Fitting a nanobody to a glyoxalase-like protein

The target is a bacterial glyoxalase-like domain-containing protein, possibly a single domain of it: MRFELDHLFVCTAPGAPEAEKLVEFGLHEGPPNRHPGQGTANRRFAFANAMIELLWVSDAHEAQSERARRTLLWERWSGREAEASPFGICLRPADSSSTEPPFPAWQYRPTYLPDPLLMYIGDAGIEEPMWVYLDFMRRSQS

The starting binder is a nanobody: DVQLQASGGGSVQAGGSLRLSCVASQNVLNFLWMGWYRQVPGSQRERVALIYAEQLFYAGSVEGRFTISRDNAKNSIYLQMNNLKPEDSAVYYCRALSDKDYWGQGTQVTVSS

Computed backbone of the complex, before any changes:
């Protein structure tokens, strides 16, 4: 297929205390990120061709902003122990042949991404994983 | 607060090379992305090159001639500019995003015919 996994995210408590157990297990933690304007932050664990993002809302006001609200990240994170799926699945092209997402999607242009980069967000409800397509991402080269 | 110090500009003849440097006051891995922009008087700053998630992106006008790179030990990014053309003359700025959007001071590049 023309698509592959770039990374998964999992909604966690603020600061991702779960990360400490992954480090004790022997996984390699990479640099964290912040998402200004989206109100989220992460801790990340890199693998050869994929990554796991432990994600939380660090700024509830930004996460509920008009720009970020349609992502449903606020609802997903705040409902992560109840009705919301805490997971996200982020895909990338397997090669350079296609930029179209493999699912019905809307274009999300968060303030933290430099132009002309954007994300494609699927229309799934919060009971399902969040689907994201990152047409600008590629497999890391060794 | 984060500071970005750009340097390495100068004057060269067309076909020449220059290497720009940008030193950050913190570990460059702490930025979500970093890049180089340039500005000609009377125009808006335009993206030249950037690093996002280990991926490199270039403006079409510089692809194949410019290379952005990162040196984590020196908290620096670089822009190697080869086969310079008069239209590359501009003030070059480094930019980085983390919790805020940071800009370095510019360094002038002048390419003569």

The target site combines a strand, Asn33 to His35, and its flanking prolines with loops spanning Tyr112 to Leu117 and Phe136 to Ser142. The binder meets it with its three variable loops, CDR1 to CDR3, and framework residue Arg47. Numbering runs sequentially along each chain, without an antibody scheme.

All structures and binding effects here come from computational prediction, not laboratory measurement. Each trial makes one or more swaps in the reference, the best design so far.

Problem 1. Binder Gln55 in CDR2 rests against target Arg138, while Asp99 in CDR3 grazes target Arg34 and Pro36. What do Q55E and D99I do together?

Solution. The pair is computed to be strongly unfavorable and is dropped. No reliable binding pose emerges. A glutamate beside an arginine might suggest a salt bridge, but nothing here supports one, and either swap could be responsible.

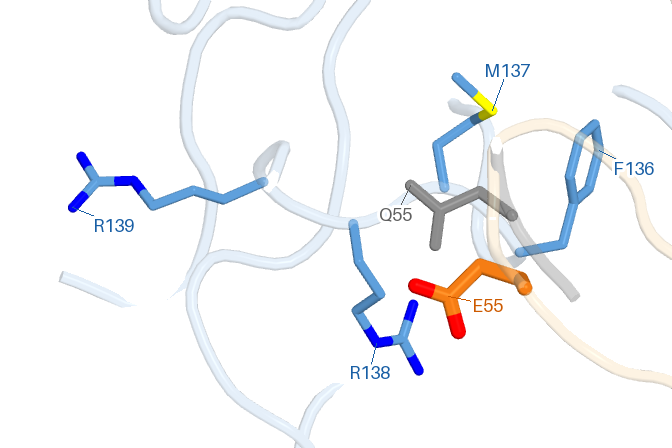
Q55E with target Phe136, Met137, Arg138 and Arg139, showing the old side chain in gray, the new in orange and target residues in blue. Dashes in these pictures mark polar contacts in a single prediction; a bond that most other predictions lack is treated as absent in the text.

Problem 2. Binder Leu29 in CDR1 lies on target Pro31, and Tyr52 in CDR2 nestles among target Leu113, Leu117, Phe136 and Met137. How do L29D and Y52A fare?

Solution. They bring a large predicted loss, so the reference stays. The binder cannot be placed with confidence. Alanine would leave the hydrophobic patch under the tyrosine mostly uncovered, a plausible cause that this trial does not isolate.

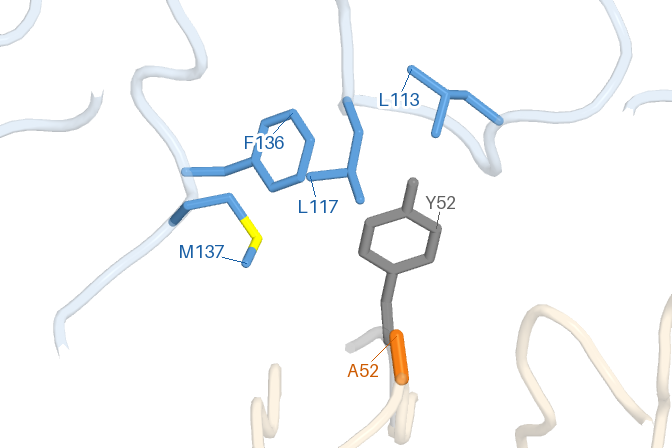
Y52A laid onto the reference pose, with target Leu113, Leu117, Phe136 and Met137.

Problem 3. Binder Trp33 in CDR1 hydrogen-bonds to the backbone of target Tyr112 and presses on target Pro114. What follows from W33V?

Solution. This swap alone is predicted to destabilize the complex severely and is discarded. The pose becomes uncertain. Valine is hydrophobic too, but lacks the broad ring and NH donor that probably let tryptophan anchor this loop.

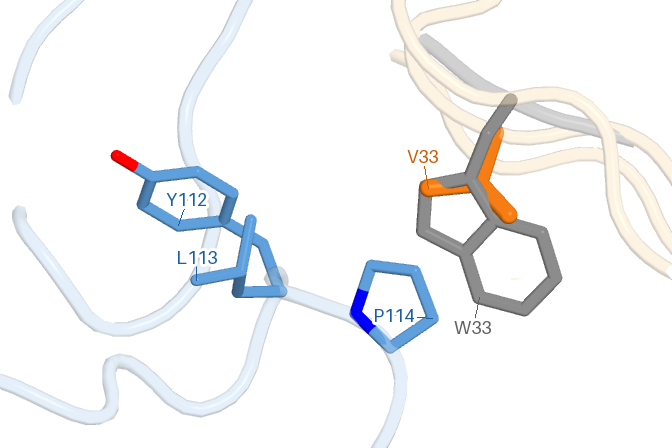
W33V beside target Tyr112, Leu113 and Pro114.

Problem 4. Binder Leu32 in CDR1 contacts target Tyr112. What is the effect of L32I?

Solution. It underperforms in silico, and leucine is kept. Ile32 settles against target Asn33 and Pro36 instead of Tyr112. Branching closer to the backbone seems to steer the side chain away from a useful partner, even at equal size.

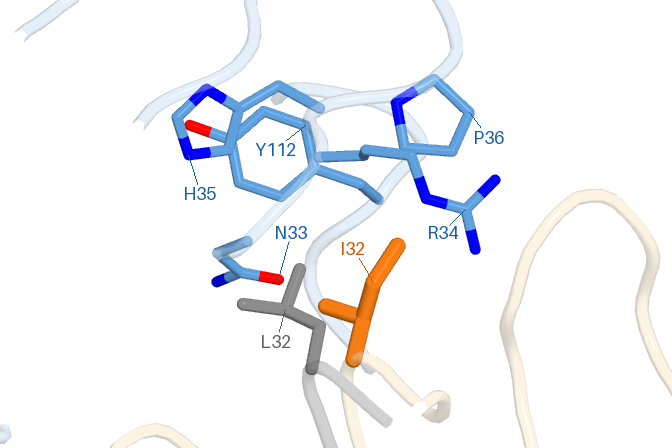
L32I with target Asn33, Arg34, His35, Pro36 and Tyr112.

Problem 5. Binder Gln55 leans on target Arg138, and Leu97 in CDR3 sits against target Pro36 and Tyr112. How does a design with Q55S and L97M compare?

Solution. The predicted loss is large, and neither swap is retained. No dependable pose is found. Serine may be too short and methionine too flexible to preserve those contacts, but their effects cannot be separated.

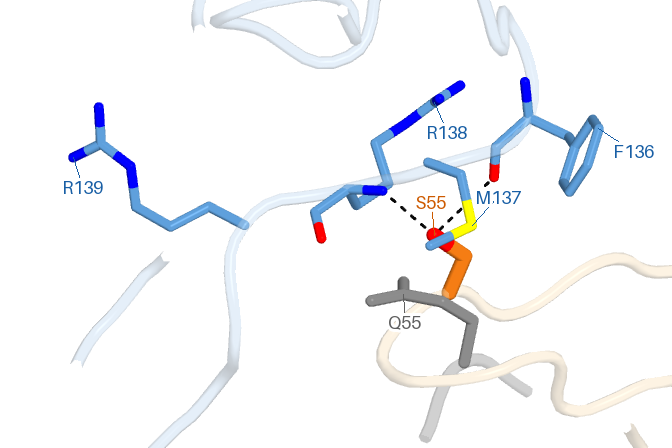
Q55S near target Phe136, Met137, Arg138 and Arg139.

Problem 6. L97F puts an aromatic ring where binder Leu97 meets target Pro36 and Tyr112. What happens?

Solution. It is computed to be highly unfavorable, leaving the reference unchanged. The binder's placement is unresolved. Aromatic rings often pair well with proline and tyrosine, but this space may be too tight for one.

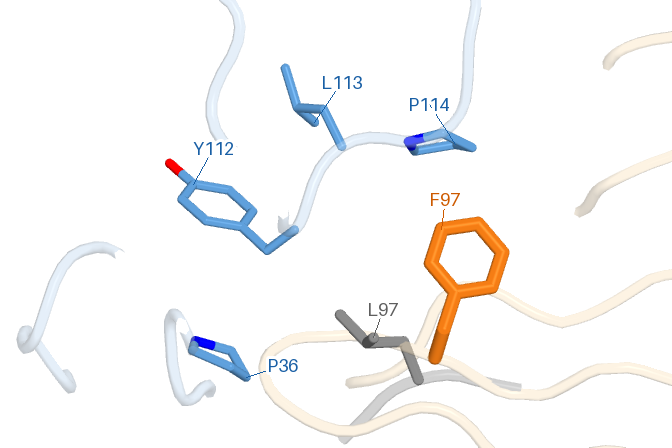
L97F overlaid on the reference pose, with target Pro36, Tyr112, Leu113 and Pro114.

Problem 7. Binder Leu32 touches target Tyr112, while Tyr52 and its CDR2 neighbor Phe57 share target Leu117 and Phe136. What comes of L32I, Y52R and F57Y?

Solution. The trio underperforms badly in silico and is set aside, with no trustworthy pose. L32I is already unfavorable alone, and a charged arginine on the hydrophobic patch may add to the cost.

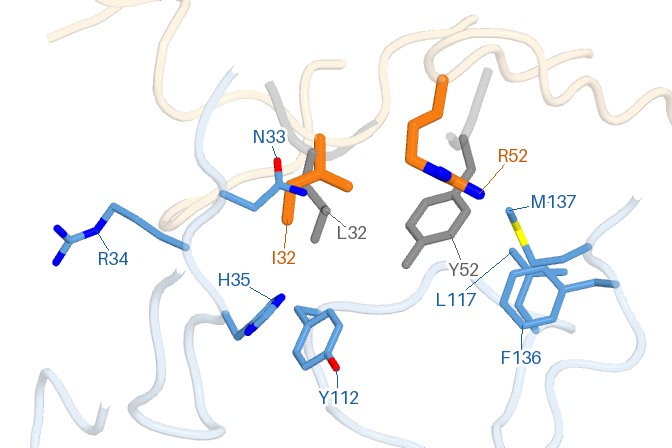
Y52R and L32I laid onto the reference pose, with target residues including Asn33, Tyr112, Leu117, Phe136 and Met137.

Problem 8. Binder Ser98 in CDR3 only brushes target Arg34 and Pro36. What does S98L do?

Solution. It is predicted to stabilize the complex and enters the reference. Leu98 brushes the same residues just as lightly, so the contacts do not explain the gain.

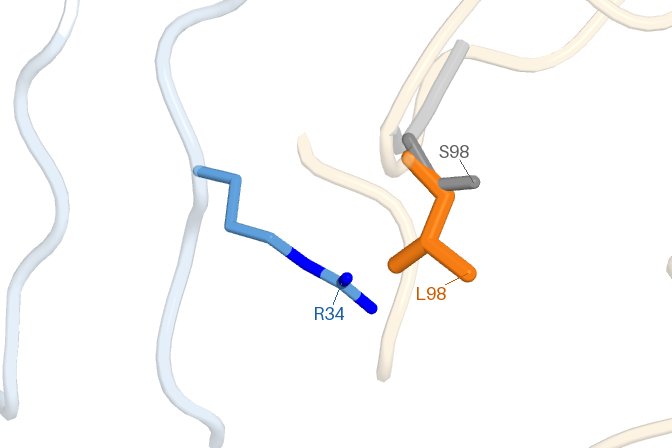
S98L beside target Arg34.

Problem 9. Binder Trp33 holds target Tyr112 and Pro114, while Tyr52 and Phe57 cover the patch around target Leu117 and Phe136. How do W33M, Y52D and F57I fare?

Solution. The result is a large predicted loss, and the reference stands. No pose is convincing. Removing these aromatic rings probably sacrifices much of the packing along with the tryptophan's hydrogen bond, though no single swap can be blamed.

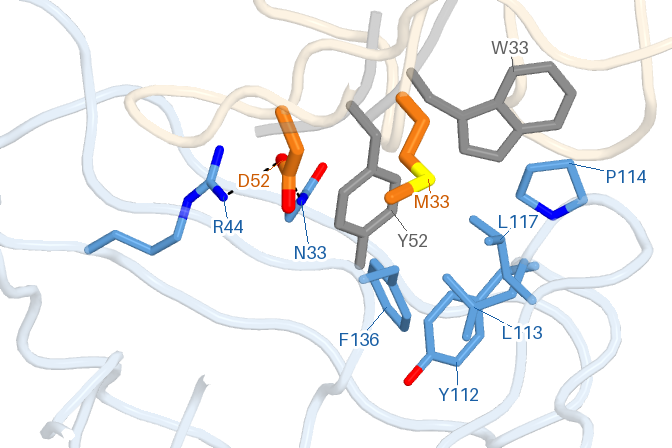
Y52D and W33M with target residues including Tyr112, Leu113, Pro114, Leu117 and Phe136.

Problem 10. Binder Asn30 in CDR1 skims target Pro31, Pro32 and Asn33. What follows from N30D?

Solution. The variant outperforms the reference in silico and replaces it. Asp30 keeps the same faint contacts. Its negative charge might suit a region that includes target Arg34, but no salt bridge appears to confirm this.

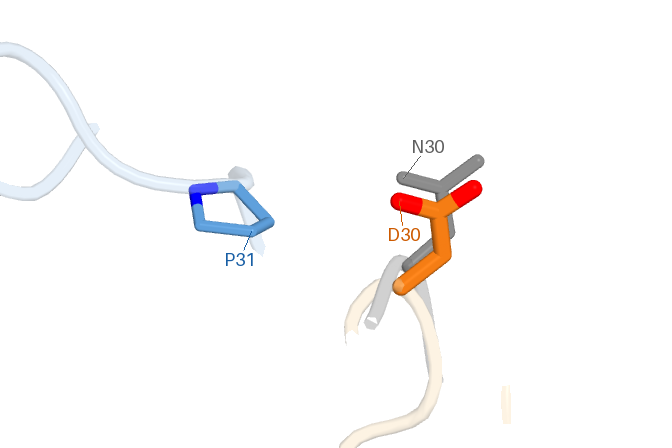
N30D beside target Pro31.

Problem 11. Binder Leu98 lies just within reach of target Arg34 and Pro36. How does L98F compare?

Solution. The swap is computed to be unfavorable and is not adopted. Phe98 does press against target Arg34, and binder Leu29, whose contact with target Pro31 has loosened in the reference, regains it. These contacts leave the loss unexplained: more packing need not mean better predicted binding.

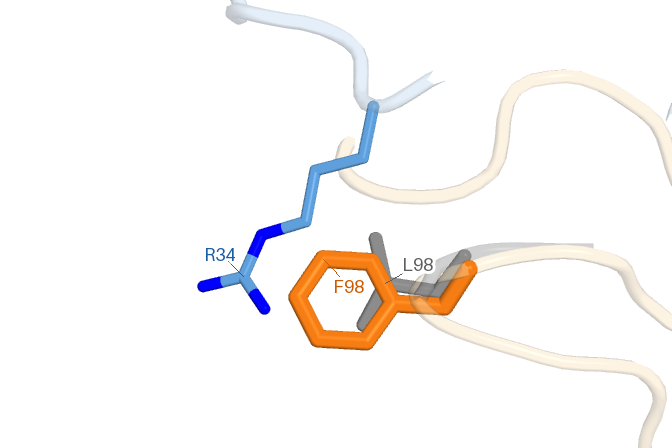
L98F beside target Arg34.

Problem 12. Binder Leu32 now meets target Asn33 and Tyr112. In CDR2, Leu50 rests on target Pro114 and Leu117, and Glu54 grazes target Ser140. What do L32F, L50I and E54D do?

Solution. Together they are predicted to destabilize the complex greatly, and all are dropped. The pose is indeterminate. Each swap preserves broad chemical character, so altered shape, perhaps at the closely packed leucines, is a likely cause.

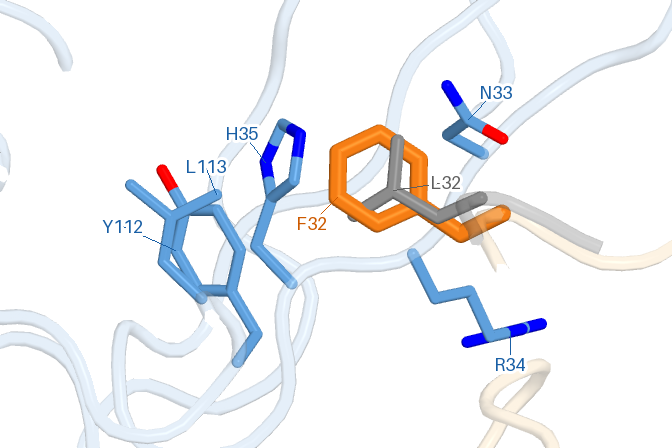
L32F with target Asn33, Arg34, His35, Tyr112 and Leu113.

Problem 13. Binder Val28 in CDR1 has no lasting target contact, Leu29 lightly touches target Pro31, and Phe57 lies against target Leu117 and Phe136. What comes of V28I, L29D and F57N?

Solution. They give a predicted gain and form the new reference. Ile28 still lacks a steady partner, Asp29 stays in light contact with target Pro31, and Asn57 shifts to target Pro116. The credit cannot be divided, but the ring at 57 is evidently dispensable. That L29D is tolerated here also points toward Y52A as the trouble in trial 2.

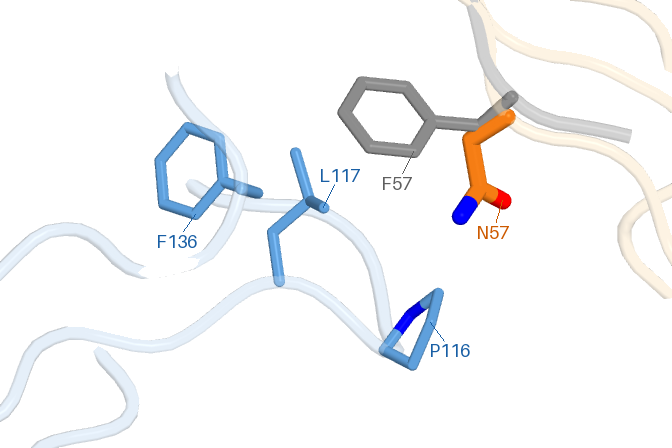
F57N with target Pro116, Leu117 and Phe136.

Problem 14. Binder Ala53 in CDR2 makes glancing contact with target Met137, as Leu98 does with target Arg34 and Pro36. What is the effect of A53G and L98K?

Solution. The pair is computed to be favorable and is carried forward. Gly53 has no steady contact, and Lys98 remains peripheral. Elsewhere, binder Asp29 closes onto target Pro31, while binder Asp30 meets target Pro32 and hydrogen-bonds through its backbone to target Asn33. Binder Arg47 loses its hydrogen bond to the backbone of target Asp115. Either swap may help the binder settle with CDR1 closer in.

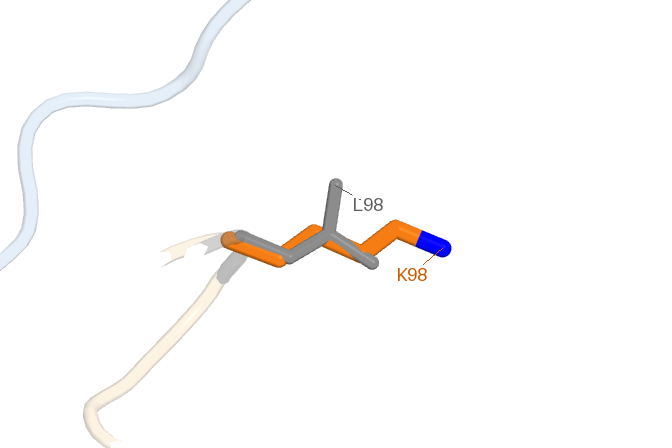
L98K, with no target residue near enough to draw.

Problem 15. Binder Asp29 sits on target Pro31, Leu32 on target Asn33 and Tyr112, and Leu97 on target Pro36 and Tyr112. How do D29E, L32V and L97F fare?

Solution. They underperform by a wide margin in silico, and the reference holds. No credible pose remains. L97F causes a large predicted loss by itself in trial 6 and may suffice here, while valine repeats the early branching of isoleucine at 32.

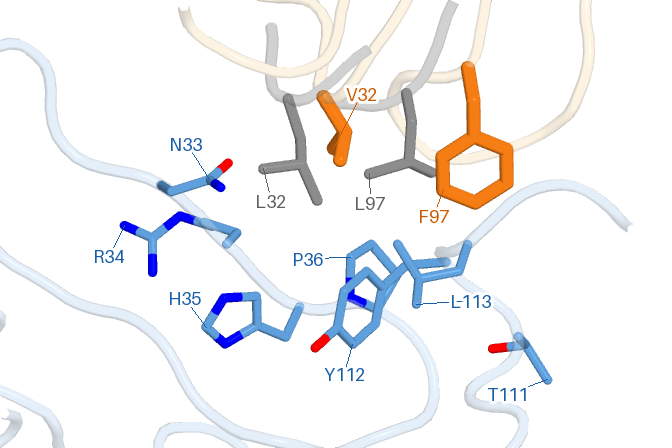
L97F and L32V with target residues including Asn33, Pro36, Tyr112 and Leu113.

The best design comes from trial 14 and far outperforms the start in silico. It carries V28I, L29D, N30D, A53G, F57N and S98K, and its interface is predicted with confidence: DVQLQASGGGSVQAGGSLRLSCVASQNIDDFLWMGWYRQVPGSQRERVALIYGEQLNYAGSVEGRFTISRDNAKNSIYLQMNNLKPEDSAVYYCRALKDKDYWGQGTQVTVSS

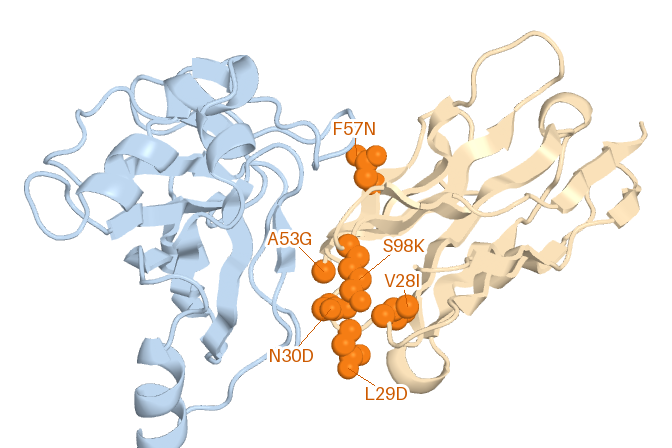
The whole final complex, with the target in pale blue, the binder in pale orange and side chains that differ from the start as orange spheres.

The predictions favor a binder that keeps a closely fitted hydrophobic core around target Tyr112 to Pro114. Single swaps support binder Trp33, with its ring and hydrogen bond, and leucines at 32 and 97. Binder Tyr52 on the hydrophobic patch, Leu50 on target Pro114 and Gln55 on target Arg138 also seem worth keeping, although they are only ever changed alongside other residues.

Around that core, the predictions accommodate polar side chains. In the final model, binder Asp29 and Asp30 line target Pro31 to Asn33, with Asp30 supported by a single swap. Binder Glu54 hydrogen-bonds to target Ser140 and the Gln141 backbone, and binder Gln55 to the target Arg138 backbone. Binder Arg47 and Asn57 meet target Pro116, and binder Asp99 meets target Arg34. Binder position 98 favors leucine, or lysine together with Gly53.

The changes to avoid, on these predictions, are shrinking binder Trp33, branching near the backbone at 32, phenylalanine at 97 or 98, and probably small or charged residues at 52. Predicted gains come mostly from positions at the lightly touching rim, with the core left intact.